Mutating a nanobody against a molybdopterin synthase sulfur carrier subunit

The target is the molybdopterin synthase sulfur carrier subunit from Planctomycetota.

Target sequence: MKVTVKYSAQARAATGLGSEEIELDEPITVHDLVIRLARQHGSAFRRLALDAGGCPHPSLLVAIGDDQVRPGDHRRLASGEVVTIIPPISGG

Starting nanobody, numbered sequentially along the chain: QVQLVESGGGLVQPGGRLRLSCAASGFTHKIFLTQWYRQSPGTERELVAAIMNLDDETDYGDSVKGRFTISRDNAKTTVYLEMNSLKPEDTATYYCSAKTVAGQYWGRGTQVTVSS

The two are predicted to dock like this:
């Protein structure tokens, strides 16, 4: 299955990408996707996406399509979904 | 056609109250986060208050905590800033901002002047 990840504002700067496609063997959660993306990208993106404990940062804005979800949400992704990563409130 | 329109600004005496409104129209995407910023001449915009649509979680700048309250009208895409115990230092242009998947949008601002 494939999902599309879009990066906005500081997330776009941190990854160097506007978007990317992620190939998945099976449905994973939003929580697991955020952790996987943090592992695939450099430290600037990891600091934006993860808290000190390595969990998705609660201030990160994440959307599936037009619907906001929590960055640690355990909702499983479906094929063809578009996930948007939006920088936190106070990142300036 | 996307618009954020602030209203409710004006001239008020120290210790006074004002309620600012931010009305959103023309959005084709859901608003995830609405913020109030303010700016005085010669300074950078500073965050005053924020509210998330997902859970109505709020945050405030240290200088306004306990005096200002942000709230949202669930049915009408309007966000309010209740300002109490106003001080001369609160004098600024107040801007509404909204974030969607498509980006960040700004209103034109409303002037708040706190003066004797």
């Amino acid at each position: 299955m494939k999902v599309t990840v879009k990066y906005s504002a500081q997330a776009r700067a941190a990854t160097g990408l506007g978007s990317e496609e992620i190939e998945l063997d099976e449905p994973i959660t939003v929580h697991d996707l955020v952790i996987r993306l943090a592992r695939q990208h450099g430290s600037a993106f990891r600091r934006l996406a993860l808290d000190a404990g390595g969990c998705p940062h609660p201030s990160l804005l994440v959307a599936i399509g037009d619907d906001q979800v929590r960055p640690g949400d355990h909702r499983r992704l479906a094929s063809g979904e578009v996930v948007t990563i939006i920088p936190p409130i106070s990142g300036g | 056609q996307v618009q954020l329109v602030e209203s409710g600004g004006g001239l008020v005496q120290p210790g006074g109250r004002l309620r600012l409104s931010c009305a959103a129209s023309g959005f084709t995407h859901k608003i995830f986060l609405t913020q109030w910023y303010r700016q005085s001449p010669g300074t950078e915009r500073e965050l005053v208050a924020a509210i998330m649509n997902l859970d109505d979680e709020t945050d405030y700048g240290d200088s306004v905590k306990g005096r200002f309250t942000i709230s949202r009208d669930n049915a009408k895409t309007t966000v309010y800033l209740e300002m109490n115990s106003l001080k001369p230092e609160d004098t600024a242009t107040y801007y509404c901002s909204a974030k969607t998947v498509a980006g960040q949008y700004w209103g034109r601002g409303t002037q708040v002047t706190v003066s004797s």

All structures and binding outcomes here are computed predictions, and none comes from an experiment.

The first candidate combines L33W in CDR1 with M52W in CDR2 and is predicted to bind far worse than the starting design. The binder's Leu33 and Met52 both rest against target Leu61, whereas the mutant has no reliable pose. The tryptophans may be too bulky to share this hydrophobic patch.

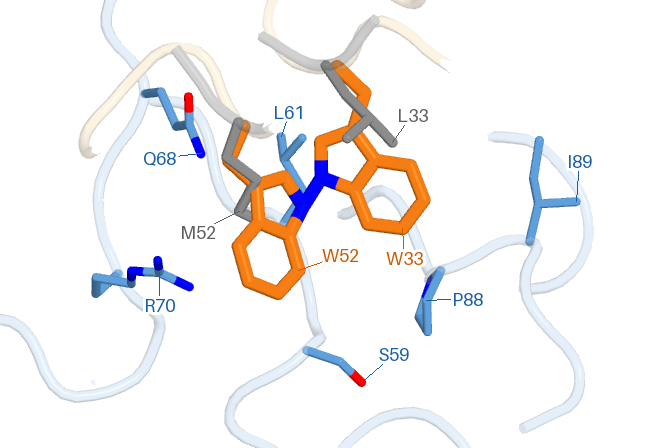
L33W and M52W near target Leu61 and Pro88, with old side chains gray, new ones orange and target residues blue. These views use one predicted model apiece and draw its polar contacts as dashes; a bond that most other predictions lack is treated as absent in the text.

Candidate 2, with K99F and V101T in CDR3, is a predicted loss. Binder Lys99 originally grazes target Leu61 and Ile86 to Pro88, while Val101 packs against target Thr84. The mutations remove a charge and add a hydroxyl at a packing site, but without a dependable pose their effects remain unclear.

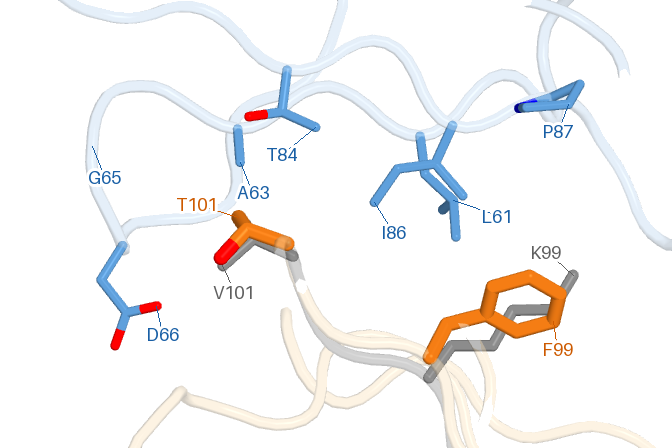
K99F and V101T near target Thr84, Ile86 and Pro87.

Candidate 3 carries K30N and F32L in CDR1 and is predicted to bind better. Binder Asn30 gives up the lysine's salt bridge to target Asp67, but keeps the backbone hydrogen bond to Asp66 and adds bonds to that residue's side chain and backbone. Leu32 touches only target Gln68, where phenylalanine also reached Ala63, Asp66, Asp67 and Ile86. Binder Leu54 gains a backbone hydrogen bond to target Gln68 and packing against Val69. Closer polar pairing plausibly outweighs the lost aromatic contacts, and this becomes the working design.

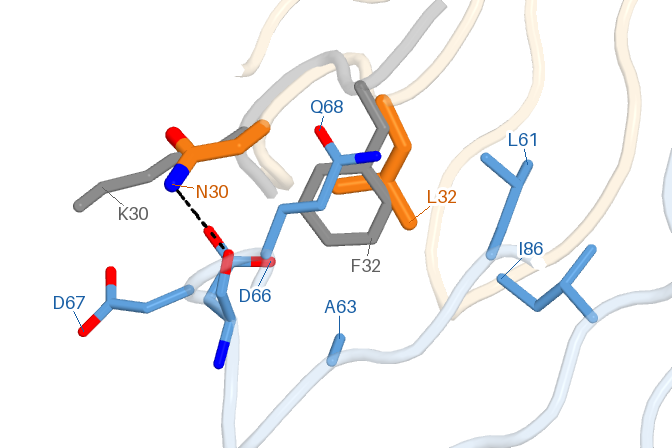
K30N and F32L beside target Asp66, Asp67 and Gln68.

Candidate 4 pairs L32N with N53Q in CDR2, and the calculation strongly disfavors it. Binder Leu32 packs against target Gln68, which Asn53 only brushes. No credible pose emerges, perhaps because a polar amide replaces leucine's packing surface poorly.

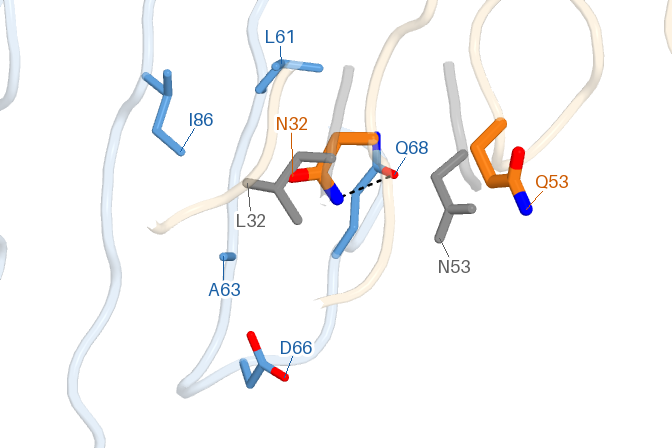
L32N and N53Q near target Asp66 and Gln68.

With N30K and L32H, candidate 5 is expected to be a much weaker binder. It exchanges the asparagine bonded to target Asp66 and the leucine against Gln68, and cannot be placed with confidence. Restoring lysine beside the target's acidic loop appears insufficient, at least alongside histidine.

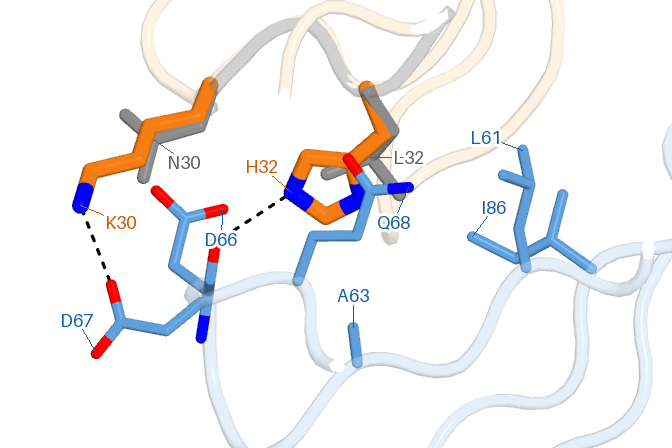
N30K and L32H near target Asp66, Asp67 and Gln68.

The CDR2 mutations A50E and L54V make candidate 6 a large predicted loss. Binder Ala50 lies at the edge of target Ile89, and Leu54 lies along target Gln68, Val69 and Arg70. The new pose is uncertain, but glutamate could bring charge against a hydrophobic residue, and valine has less reach than leucine.

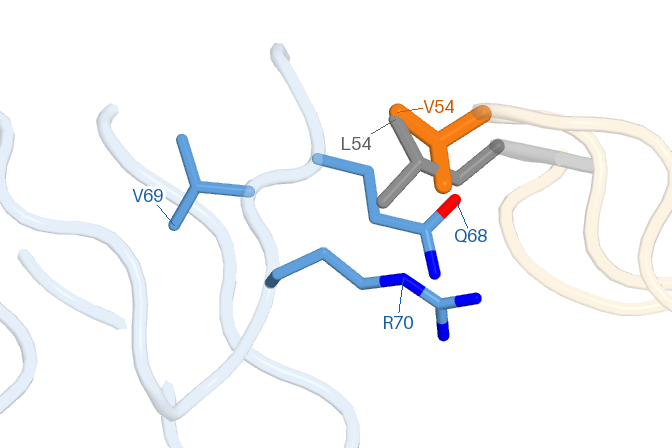
L54V beside target Gln68, Val69 and Arg70.

Candidate 7 introduces N30Q and Q35Y in CDR1 and is computed to be highly unfavorable, with no reliable pose. Glutamine keeps the amide of binder Asn30 but may carry it too far to pair with target Asp66. Tyrosine also adds bulk where binder Gln35 skims target Ile89.

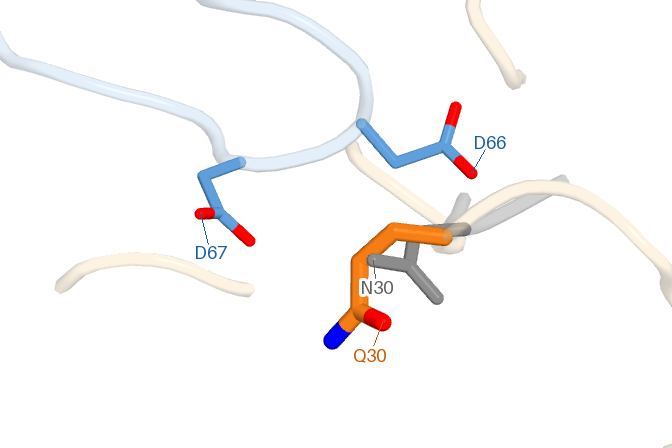
N30Q beside target Asp66 and Asp67.

For candidate 8, L32F and D55E, binding is predicted to be far worse. Binder Phe32 reaches target Ala63, Asp66 and Ile86 as well as Gln68, and Glu55 in CDR2 turns a marginal contact with target Arg70 into a salt bridge. Binder Leu54, however, loses target Val69. These contacts do not readily explain so large a decline.

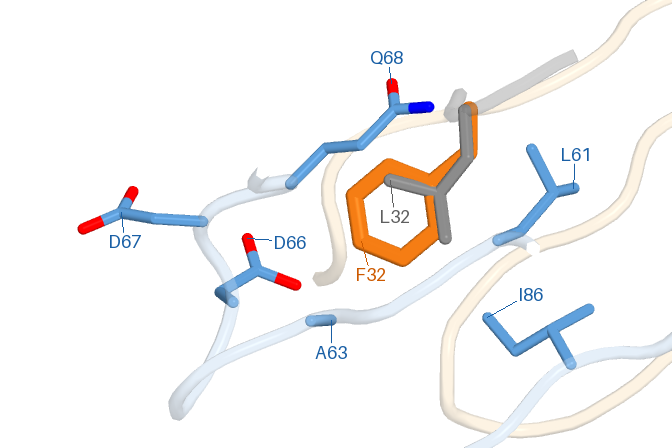
L32F near target Ala63, Asp66, Gln68 and Ile86.

The calculation also strongly disfavors candidate 9, N30G with K99Q. Binder Gly30 scarcely meets target Asp66, and Gln99 leans on target Leu61 instead of bonding to the Pro87 backbone, as lysine does in the working design. New packing between binder Gln104 and target Ile89 seems too little to offset the missing hydrogen bonds.

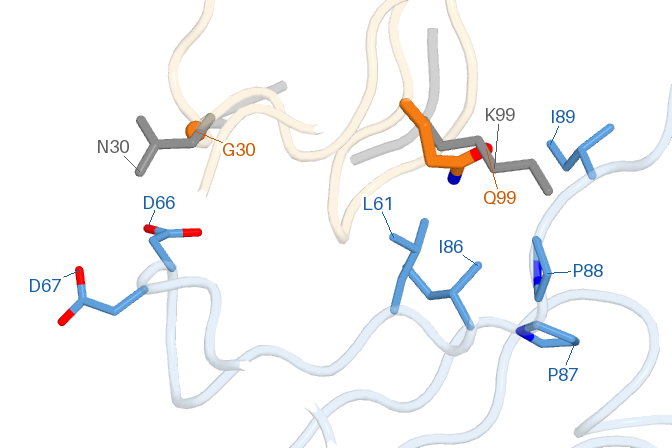
N30G and K99Q near target Asp66, Leu61 and Pro87.

Candidate 10 joins L32F to L54I and is expected to be a weaker binder. Phe32 again spreads across target Ala63, Asp66, Gln68 and Ile86. Binder Ile54 keeps the contacts with target Gln68 and Val69 but loses Arg70. The ring's wider coverage again brings no predicted benefit, although it is never tested alone.

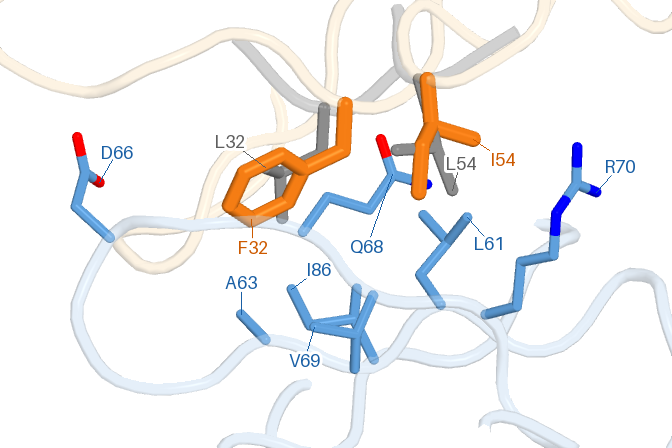
L32F and L54I near target Ala63, Gln68, Val69 and Arg70.

D55R and V101D, in candidate 11, give a large predicted loss and no trustworthy pose. Binder Arg55 would put a positive charge near target Arg70, and Asp101 would replace valine's nonpolar contact with target Thr84 by a carboxylate. Either could be responsible.

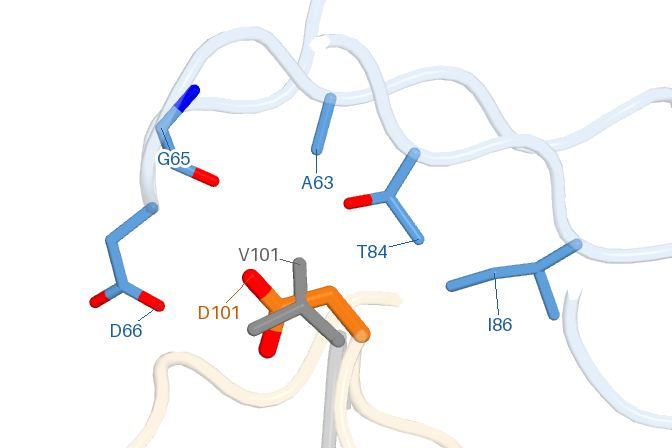
V101D near target Thr84 and Ile86, with the variant laid onto the earlier design's pose.

Candidate 12, bearing L32D and N53G, is predicted to bind much worse. Both binder positions adjoin target Gln68 in the working design, and the mutant's placement is unresolved. Aspartate sacrifices leucine's packing and may be repelled by target Asp66 and Asp67.

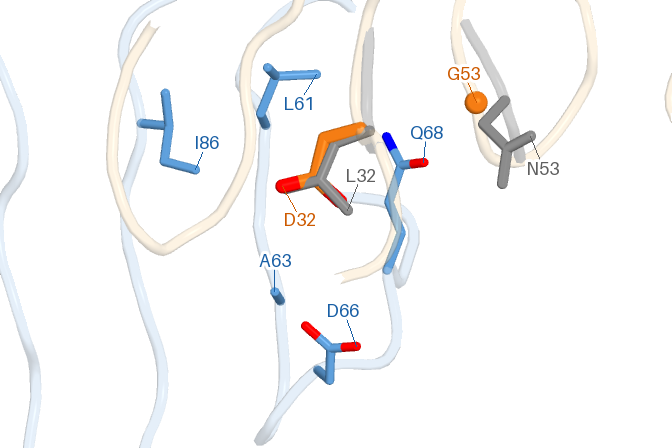
L32D and N53G near target Asp66 and Gln68, overlaid on the earlier design's pose.

The pair N30V and K99P in candidate 13 is computed to be very unfavorable, again without a dependable pose. Neither new side chain can donate the hydrogen bonds that binder Asn30 and Lys99 offer to target Asp66 and Pro87. Proline may also distort CDR3.

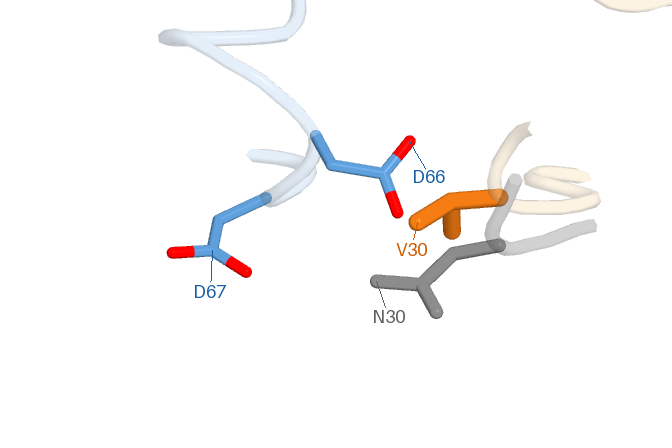
N30V beside target Asp66 and Asp67, superimposed on the earlier design's pose.

Candidate 14 changes CDR2 through N53L and D59Y and is disfavored by the calculation. Binder Leu53 loses asparagine's light touch on target Gln68, while Tyr59 packs against target Ser59, where aspartate only grazed Ile89. Binder Leu54 also loses target Arg70, suggesting that the loop settles less well.

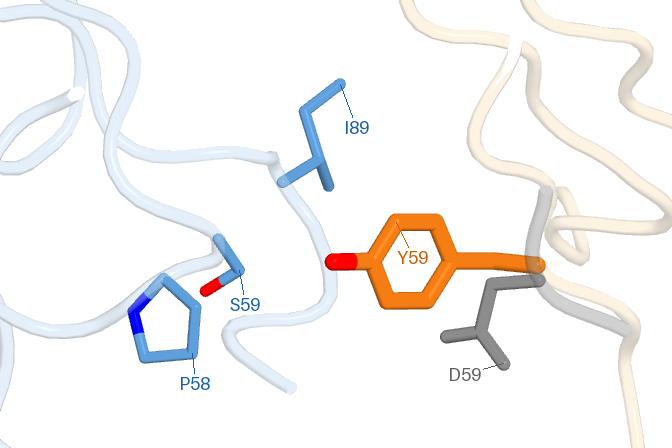
D59Y near target Pro58, Ser59 and Ile89.

Candidate 15, D55N with K99Y, is a predicted loss. Binder Asn55 stays at the fringe of target Arg70, now without a complementary charge, and Leu54 loses its contact there. Tyr99 packs against target Ala9 and Ile86 but forfeits the bond to the Pro87 backbone, apparently a poor exchange.

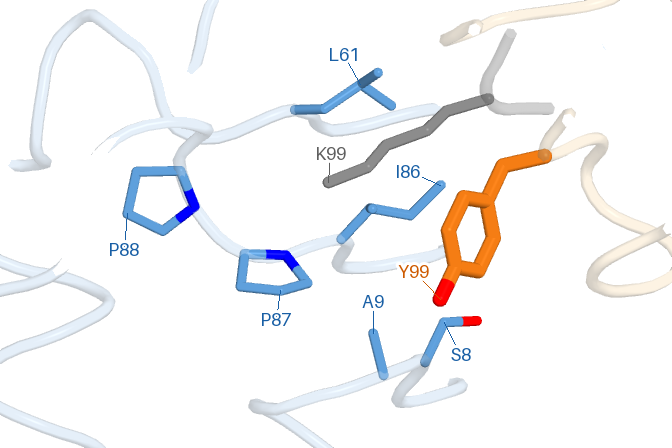
K99Y near target Ala9, Ile86 and Pro87.

Candidate 16 combines M52N and N53G and is favored by the calculation. Binder Asn52 trades methionine's packing on target Ser59 and Leu61 for a hydrogen bond to Gln68, while Gly53 remains peripheral to Gln68. Binder Gln104 gains a hydrogen bond to target Ser90. Glycine may help the loop position the new amide, though the mutations cannot be credited separately. Its tolerance here points toward L32D as the likelier problem in candidate 12. Both mutations are kept.

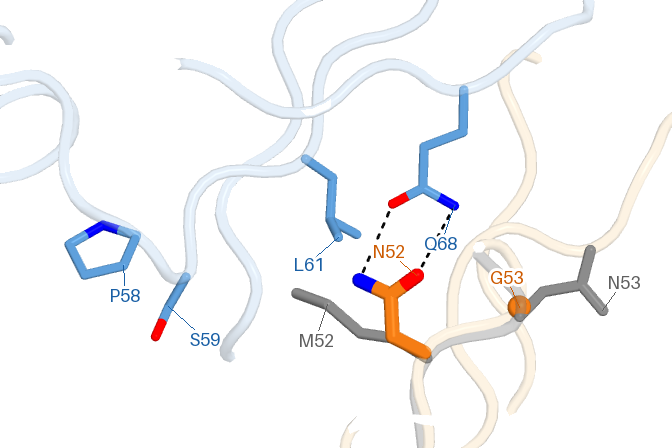
M52N and N53G near target Ser59, Leu61 and Gln68.

Candidate 16 is the best design overall. It carries K30N, F32L, M52N and N53G, has a confidently modelled interface, and is predicted to bind far better than the start.

Final sequence: QVQLVESGGGLVQPGGRLRLSCAASGFTHNILLTQWYRQSPGTERELVAAINGLDDETDYGDSVKGRFTISRDNAKTTVYLEMNSLKPEDTATYYCSAKTVAGQYWGRGTQVTVSS

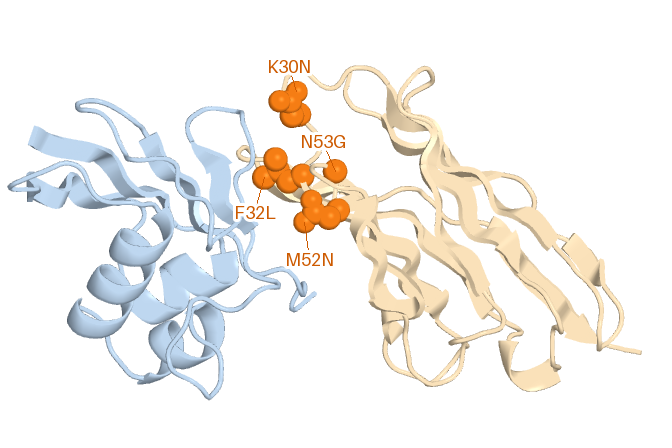
The final complex, with the target pale blue, the binder pale orange and side chains that differ from the start as orange spheres.

For this target, the predictions favor well-placed hydrogen bonds supported by moderately sized nonpolar side chains. Along the target loop from Asp66 to Arg70, binder His29 and Asn30 bond to Asp66, Asn52 and the backbone of Leu32 bond to Gln68, and Asp55 forms a salt bridge with Arg70. Binder Leu32 and Leu54 pack against Gln68, with Leu54 extending to Val69. Toward the target's C terminus, the backbone of Pro87 and Pro88 pairs with the donor of binder Lys99, Pro88 also with Gln35, and Ser90 with Gln104. Binder Leu33 covers target Leu61 and Pro88, and Val101 covers Thr84.

The predictions disfavor replacing binder Asn30 or Lys99, aromatic or polar residues at position 32, tryptophans at 33 and 52, beta-branched residues at 54, polar residues at 101, and a positive charge facing target Arg70. Because every candidate changes two positions, these preferences are inferences from pairs of mutations.